Biochemist: What surface does this nanobody cover on its target, a PadR N-terminal domain-containing transcription regulator from Actinomycetes?

The target: MVGDMTIPLAPPSFWILTALASHRRHGYEILQVAATASDGRVSLKVPTLYAALERLEANGSIRADGEEIVNGRARRYFVITDEGAARLSEEVDSMEQAARAARAQLTTHKSAFAFTPAALA

The starting nanobody: QVQLQESGGGLVQPGGSLRLSCAASGRTDDKVVMGWFRQAPGKGREFVASIFSPLGMIDYTDSVKGRFTISRDNAKNTMYLQMNNLKPEDTATYYCARDSEGYFKRGEEYYDHWGQGTQVTVSS

Co-folded model of the target and the binder:
């Protein structure tokens, strides 16, 4: 349905939701999971993480889930919501479709030039 | 423009305590990473601790974990390092530093603004 198209998740939002999909986490854990899950390709800076967490909370994709006192200061934990999980799932489906489309075009280019090893692995 | 000024250093006996302060003057912003480094004579500058207050993110080098506590008072634009159970190997010039880009990593190369340092000497 064309009217149901949403704006794609910005890269920080995608990785935050990915990090929160399985566990409640605080900011440092989110940075570490994003780095590990992206095989080091994504290194979120802390102000970017903070701004993205605010946006995701404001639009209902995550919620705060308690605090822990660390050295006299509150450490904020977050969890993904059902809405956030659905948004992540939709984005994953879109990314898979985009990857298939790009691969199809690369195959056309490759027929004139080069081998496509990823399709054989 | 931001200026960082450390204070609270001094001479203390082993097992003693000190609290370092880092006052920031000029522009105030709690959305930056702040850190403490130290440098013993003849050695390189080494990471001690860092904090990003809005999310409670804190990192300590292993040798100070459990003895040192980093904190920040946003109302006073002041960062603190509470140092307990001090040891002779903690003797160094202590620097506060600002990581304006927010890397939240231990290397001194990630910090773009530095204070002048305050001396901590742990000796009998």
């Amino acid at each position: 349905m064309v009217g149901d198209m949403t704006i794609p998740l910005a890269p920080p939002s995608f990785w935050i939701l990915t990090a929160l999909a399985s566990h409640r986490r605080h900011g440092y854990e989110i940075l570490q999971v994003a780095a590990t899950a992206s095989d080091g390709r994504v290194s979120l800076k802390v102000p970017t993480l903070y701004a993205a967490l605010e946006r995701l909370e404001a639009n209902g994709s995550i919620r705060a889930d308690g605090e822990e006192i660390v050295n006299g200061r509150a450490r904020r934990y977050f969890v993904i919501t059902d809405e956030g999980a659905a948004r992540l799932s939709e984005e994953v489906d879109s990314m898979e479709q985009a990857a298939r489309a790009a691969r199809a075009q690369l195959t056309t280019h490759k027929s004139a030039f080069a081998f496509t090893p990823a399709a054989l692995a | 423009q931001v200026q960082l000024q450390e204070s609270g250093g001094g001479l203390v006996q082993p097992g003693g305590s000190l609290r370092l302060s880092c006052a920031a003057s000029g522009r105030t912003d709690d959305k930056v990473v702040m850190g403490w480094f130290r440098q013993a004579p003849g050695k390189g500058r080494e990471f001690v601790a860092s904090i990003f207050s809005p999310l409670g993110m804190i990192d300590y080098t292993d040798s100070v974990k459990g003895r040192f506590t980093i904190s920040r008072d946003n109302a006073k634009n002041t960062m603190y390092l509470q140092m307990n159970n001090l040891k002779p190997e903690d003797t160094a010039t202590y620097y506060c530093a600002r990581d304006s880009e927010g890397y939240f990593k231990r290397g001194e190369e990630y910090y773009d603004h530095w204070g002048q340092g305050t001396q901590v000497t742990v000796s009998s």

Structural biologist: It covers a helical patch including Tyr28, Val46 and Tyr50, the neighbouring Lys45, and a strand-and-loop region around Asn71 and Arg73. Numbering is sequential along each chain, with no antibody scheme. All structures and outcomes here are computed, and none has been confirmed by experiment.

Biochemist: Would p.Met57Trp, in CDR2, outcompete the starting design?

Structural biologist: No, it is predicted to lose heavily. Met57 lies against target Gly27, Tyr28, Leu31 and Val46, whereas the mutant has no reliable binding position. A rigid indole probably cannot fit where flexible methionine does.

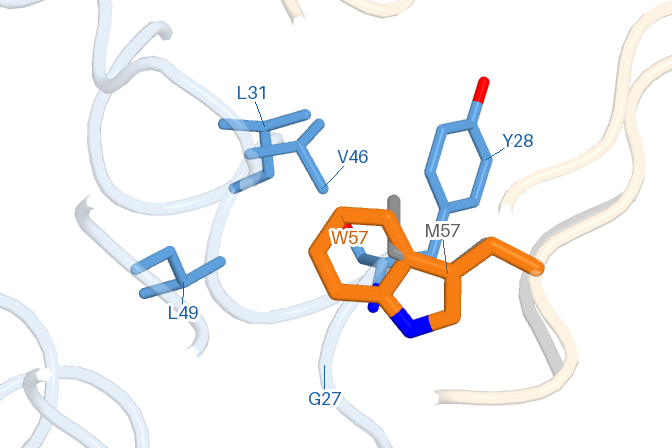
p.Met57Trp near target Gly27, Tyr28, Leu31 and Val46, with the old side chain gray, the new one orange and target residues blue. Here and below, any dashes link polar atoms that lie close in one sampled model; the text follows the consensus of the predictions, so the two can differ.

Biochemist: Does p.Leu55Tyr+p.Gly102Asn loosen the binder's hold?

Structural biologist: Yes, the predicted hold is far weaker, with no dependable docking. Leu55 in CDR2 nestles against target Leu49, Tyr50 and Leu53, while Gly102 in CDR3 shares a backbone hydrogen bond with target Val46. Either larger residue could crowd its site.

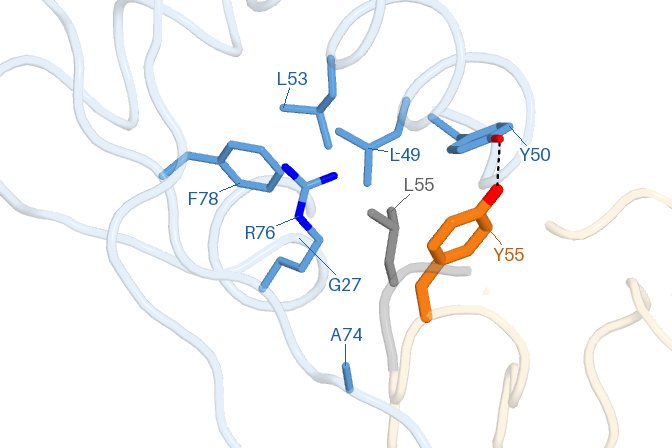
p.Leu55Tyr near target Leu49, Tyr50 and Leu53.

Biochemist: Is p.Phe52Tyr+p.Lys105Ile a stronger binder?

Structural biologist: No, it is predicted to be much weaker, and its placement is uncertain. Phe52 in CDR2 rests on target Val46 and Tyr50, whereas Lys105 in CDR3 only grazes target Ser43. An added hydroxyl may suit that nonpolar contact poorly, but the replacements cannot be separated.

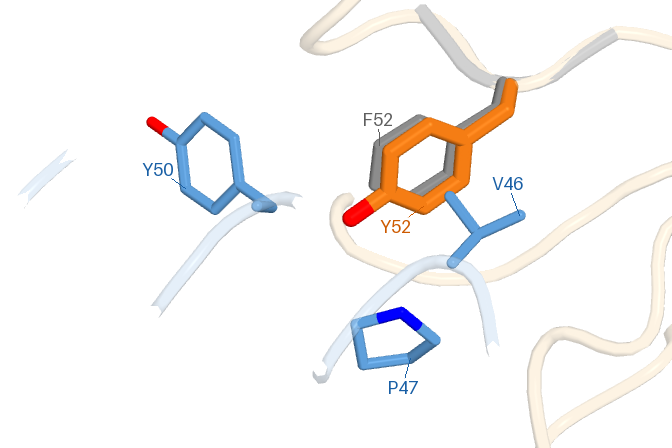
p.Phe52Tyr, overlaid on the earlier design's pose, near target Val46, Pro47 and Tyr50.

Biochemist: Would p.Ile58Phe, in CDR2, beat the starting design?

Structural biologist: Yes, it is predicted to win, and becomes the working design. Ile58 merely brushes target Val70, Asn71 and Arg75; Phe58 lies against Val70, Arg73 and Arg75. Framework Thr69 and Ser71 also gain contact with target Arg73. A broad ring suits valine and flat arginine groups, apparently outweighing the loss of Met57's contact with target Val46 and of framework hydrogen bonds to target Asn71 and Arg73.

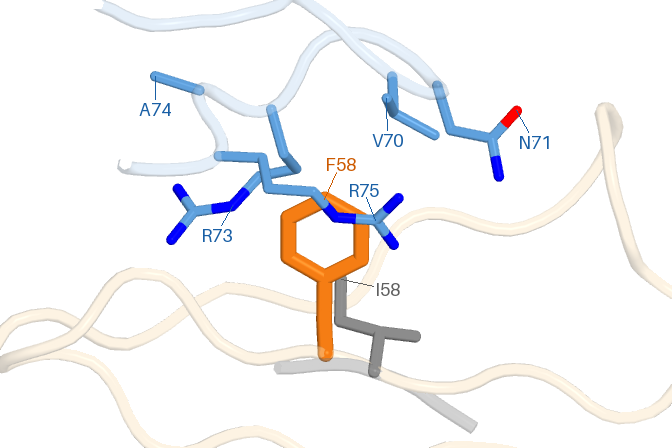
p.Ile58Phe near target Val70, Arg73 and Arg75.

Biochemist: Does p.Met57Tyr reduce the working design's hold?

Structural biologist: Yes, the modelled hold drops sharply. Met57 now fits against target Gly27, Tyr28, Leu31 and Leu49, and tyrosine leaves no credible complex. As with tryptophan, the space seems too tight for a ring.

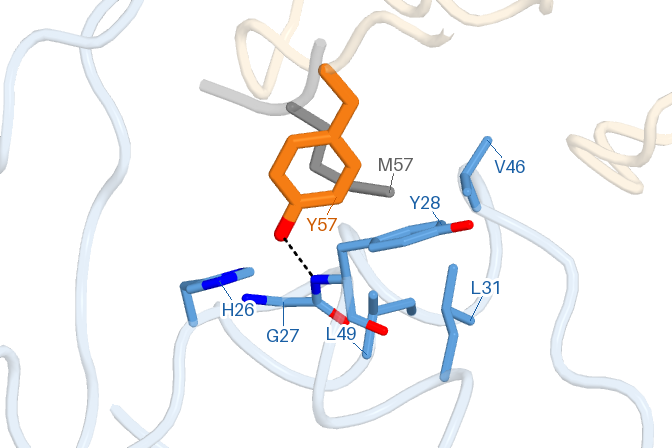
p.Met57Tyr near target Gly27, Tyr28, Leu31 and Leu49.

Biochemist: Does p.Glu101Tyr+p.Phe104Arg, both in CDR3, bind more strongly?

Structural biologist: No, predicted binding is far weaker, without a settled orientation. The mutant gives up Glu101's salt bridge to target Lys45 and Phe104's contacts with target Tyr28 and Val46. Putting a charge on that hydrophobic surface is a plausible cause, though neither replacement is isolated.

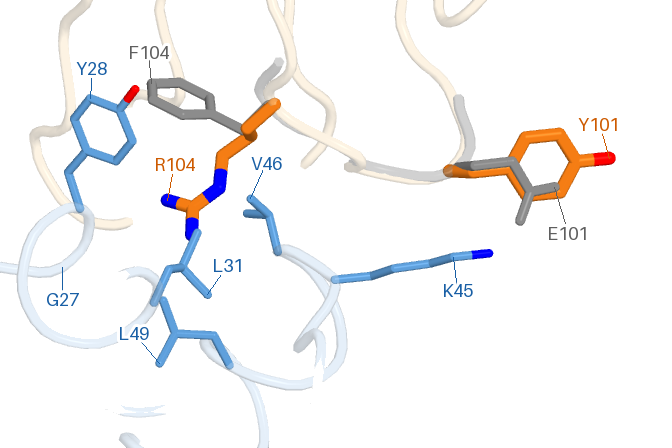
p.Glu101Tyr+p.Phe104Arg, overlaid on the earlier design's pose, near target Tyr28, Lys45 and Val46.

Biochemist: Would p.Met57Tyr+p.Tyr103Asn outcompete the working design?

Structural biologist: No, it is expected to fall far behind, and cannot be placed reliably. Tyr103 in CDR3 normally leans on target Lys45, but tyrosine at 57 is disruptive enough alone, so we learn little about the asparagine.

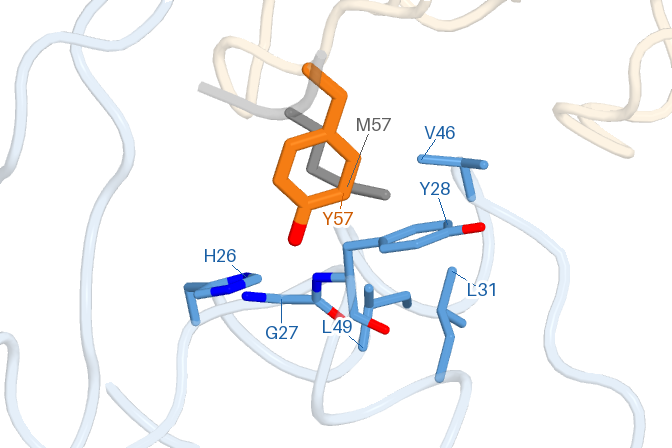
p.Met57Tyr near target Gly27, Tyr28, Leu31 and Leu49.

Biochemist: Does p.Val33Ile+p.Leu55Glu weaken the grip?

Structural biologist: Yes, the predicted grip is much weaker, and no convincing complex emerges. Val33 in CDR1 touches target Val46, where isoleucine adds bulk. Glutamate brings a charge to Leu55's greasy site among target Leu49, Tyr50 and Leu53, which seems the likelier problem.

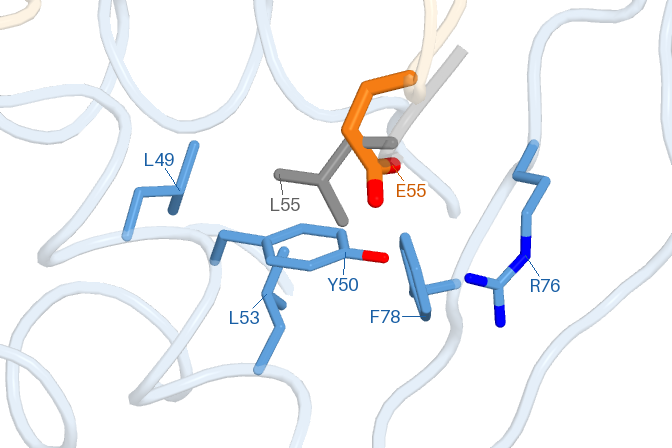
p.Leu55Glu near target Leu49, Tyr50 and Leu53.

Biochemist: Is p.Pro54Glu+p.Met57Ile, within CDR2, a tighter binder?

Structural biologist: No, it is predicted to be weaker. Glu54 keeps proline's contact with target Tyr50 but loses a backbone hydrogen bond to target Arg76. Ile57 retains target Gly27 and Tyr28 but misses Leu31 and Leu49, suggesting that the shorter, branched chain lacks reach. Binder Ser71 also leaves target Arg73.

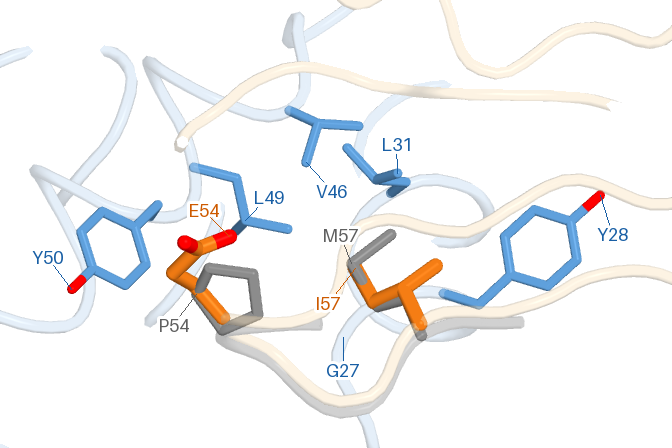
p.Pro54Glu+p.Met57Ile near target Gly27, Tyr28, Leu31, Leu49 and Tyr50.

Biochemist: Would p.Phe52Gln+p.Gly56Arg win against the working design?

Structural biologist: No, it is expected to lose. Gly56 in CDR2 hardly meets target Ala74, Arg75 and Arg76, while arginine contacts all three and forms a salt bridge with target Glu67. However, Gln52 keeps only target Val46, abandoning Tyr50. Losing that aromatic contact may cost more than the arginine brings.

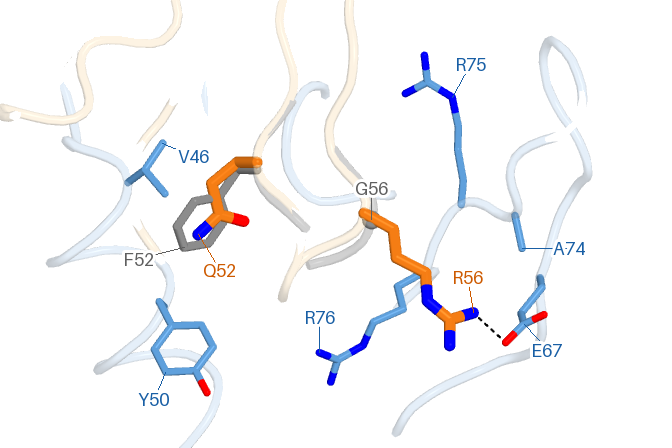
p.Phe52Gln+p.Gly56Arg near target Val46, Tyr50, Glu67 and Arg76.

Biochemist: Does p.Asp59Phe+p.Tyr103Asn reduce the hold?

Structural biologist: No, the predicted hold is about the same, so the working design stays. Phe59 in CDR2 touches target Tyr28 as aspartate does, and Asn103 keeps the contact with target Lys45 while adding a hydrogen bond. Both positions look tolerant, unless their effects cancel.

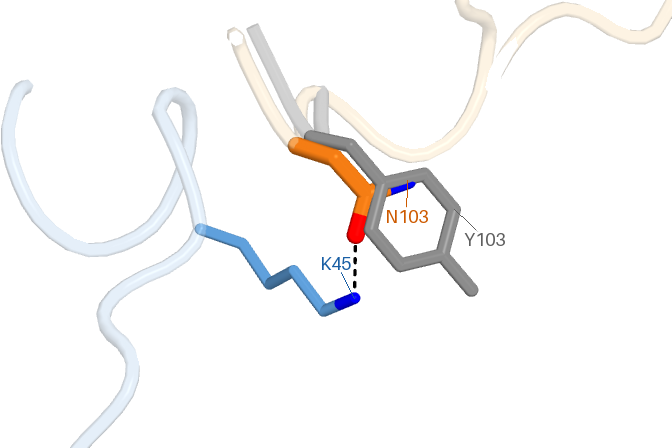
p.Tyr103Asn beside target Lys45.

Biochemist: Is p.Gly56Arg+p.Glu101Val a stronger binder?

Structural biologist: Yes, it is predicted to be stronger, and both replacements enter the working design. Arg56 again bridges to target Glu67 and lies against Ala74 and Arg76, this time with Phe52 intact. Val101 trades the salt bridge with target Lys45 for nonpolar contact, and binder Ser71 loses touch with target Arg73. Filling the space beside glycine plausibly helps, but valine may contribute too.

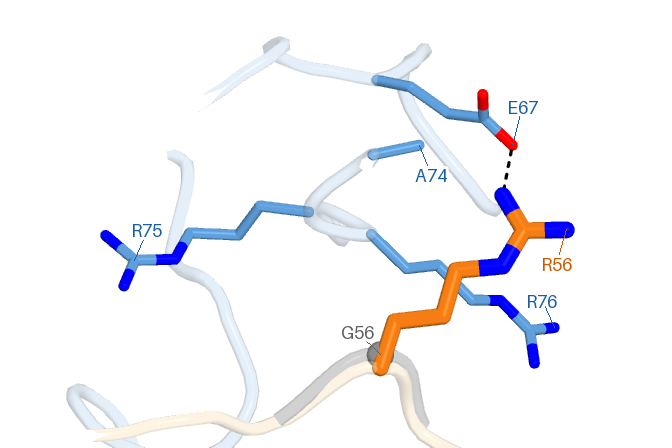
p.Gly56Arg near target Glu67, Ala74 and Arg76.

Biochemist: Would p.Phe52Trp+p.Phe58Ile outcompete that design?

Structural biologist: No, it is predicted to lose by a wide margin. Trp52 adds target Pro47 to Val46 and Tyr50, but binder Lys31, Val33 and Leu55 lose contact with target Tyr50, Val46 and Leu53 respectively, as though the indole props the surfaces apart. Ile58 keeps target Arg73 but loses both the contact and the backbone hydrogen bond with Arg75, undoing an earlier gain.

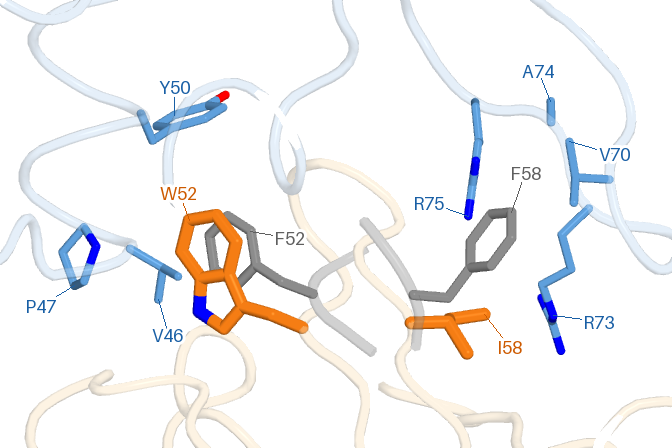
p.Phe52Trp+p.Phe58Ile near target Val46, Pro47, Tyr50, Arg73 and Arg75.

Biochemist: Does p.Arg56Gln+p.Tyr103Trp loosen the hold?

Structural biologist: No, the modelled hold is essentially unchanged, and neither replacement is kept. Gln56 hydrogen-bonds to target Glu67 and the Arg76 backbone while still covering Ala74 and Arg76. Trp103 rests on target Lys45 as tyrosine does. Length and hydrogen bonding may matter more than charge at 56.

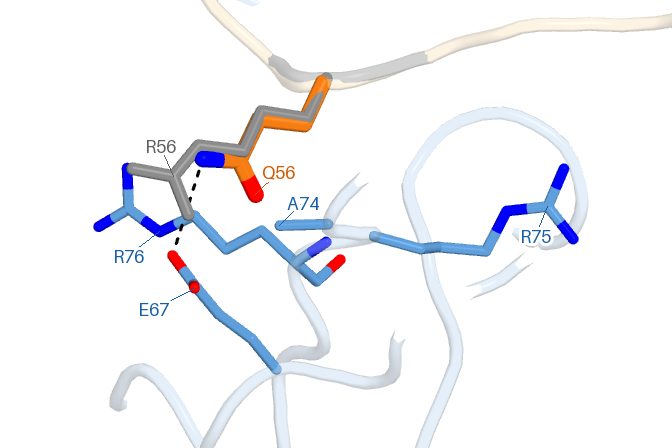
p.Arg56Gln near target Glu67, Ala74 and Arg76.

Biochemist: Does p.Asp59Glu+p.Arg106Pro bind more tightly?

Structural biologist: Yes, tighter binding is predicted, and this becomes the working design. Glu59 loses aspartate's hydrogen bond to target Tyr28 but still touches it, and its extra carbon apparently lets it form a salt bridge with target Arg75. Phe58 also gains target Ala74. Neither residue at 106 in CDR3 makes lasting target contact, so the contacts cannot explain any contribution from proline.

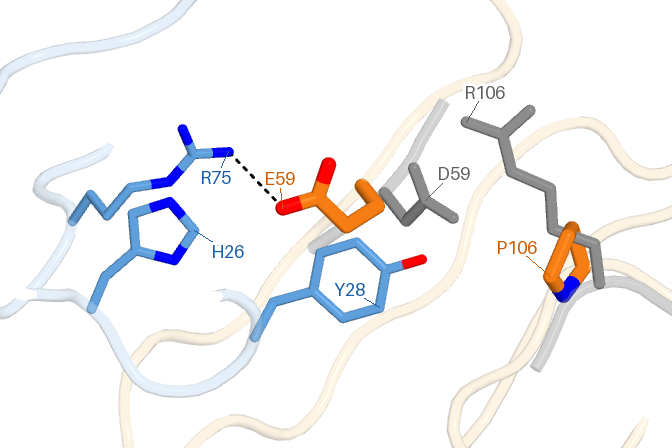
p.Asp59Glu+p.Arg106Pro with target His26, Tyr28 and Arg75.

Biochemist: Would p.Phe58Gln+p.Tyr103Trp beat the working design?

Structural biologist: No, it is expected to lose badly. Phe58 spans target Val70, Arg73, Ala74 and Arg75, whereas Gln58 engages only Arg73. Glu59's salt bridge and Met57's contact with target Leu49 disappear, and new contacts, such as Leu55 with target Phe78, do not compensate. Trp103 still touches target Lys45 and seemed tolerated earlier, so losing the ring at 58 is the likelier cause.

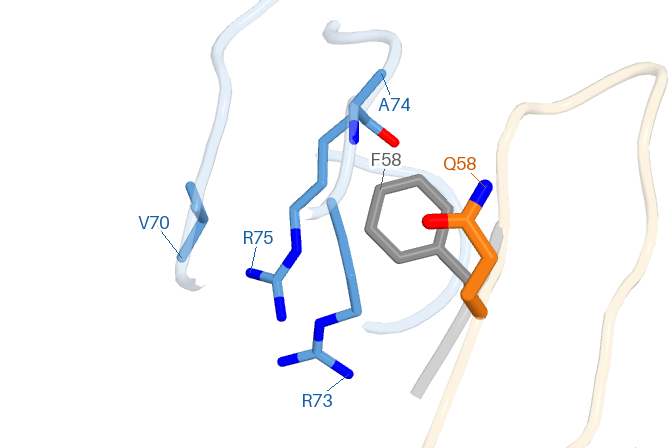
p.Phe58Gln near target Val70, Arg73, Ala74 and Arg75.

Biochemist: Which design is best overall?

Structural biologist: The one carrying p.Gly56Arg+p.Ile58Phe+p.Asp59Glu+p.Glu101Val+p.Arg106Pro. It is predicted to bind far better than the starting nanobody, with a confidently modelled interface.

Its sequence: QVQLQESGGGLVQPGGSLRLSCAASGRTDDKVVMGWFRQAPGKGREFVASIFSPLRMFEYTDSVKGRFTISRDNAKNTMYLQMNNLKPEDTATYYCARDSVGYFKPGEEYYDHWGQGTQVTVSS

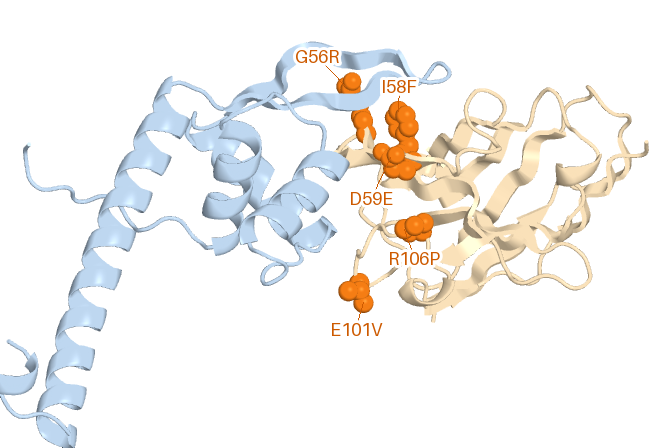
The final complex, with the target pale blue, the binder pale orange and side chains that differ from the start as orange spheres.

Biochemist: So what does this target want from a binder?

Structural biologist: The predictions favor a close hydrophobic fit on the helices: binder Phe52 on target Val46 and Tyr50, Leu55 among Leu49, Tyr50 and Leu53, and flexible Met57 against Gly27, Tyr28 and Leu49. Phe104 and the Gly102 backbone complete the contact around target Val46. On the strands, they favor phenylalanine at 58 across target Val70, Arg73 and Arg75, a long hydrogen-bonding side chain at 56 toward Glu67, and glutamate at 59 reaching Arg75. Near target Lys45, position 103 appears flexible in its requirements, and 101 need not be acidic.

They disfavor rings at 57 and giving up the ring at 58. Larger or polar residues at 52 and 55, and arginine at 104, also look best avoided, though that evidence comes only from paired replacements.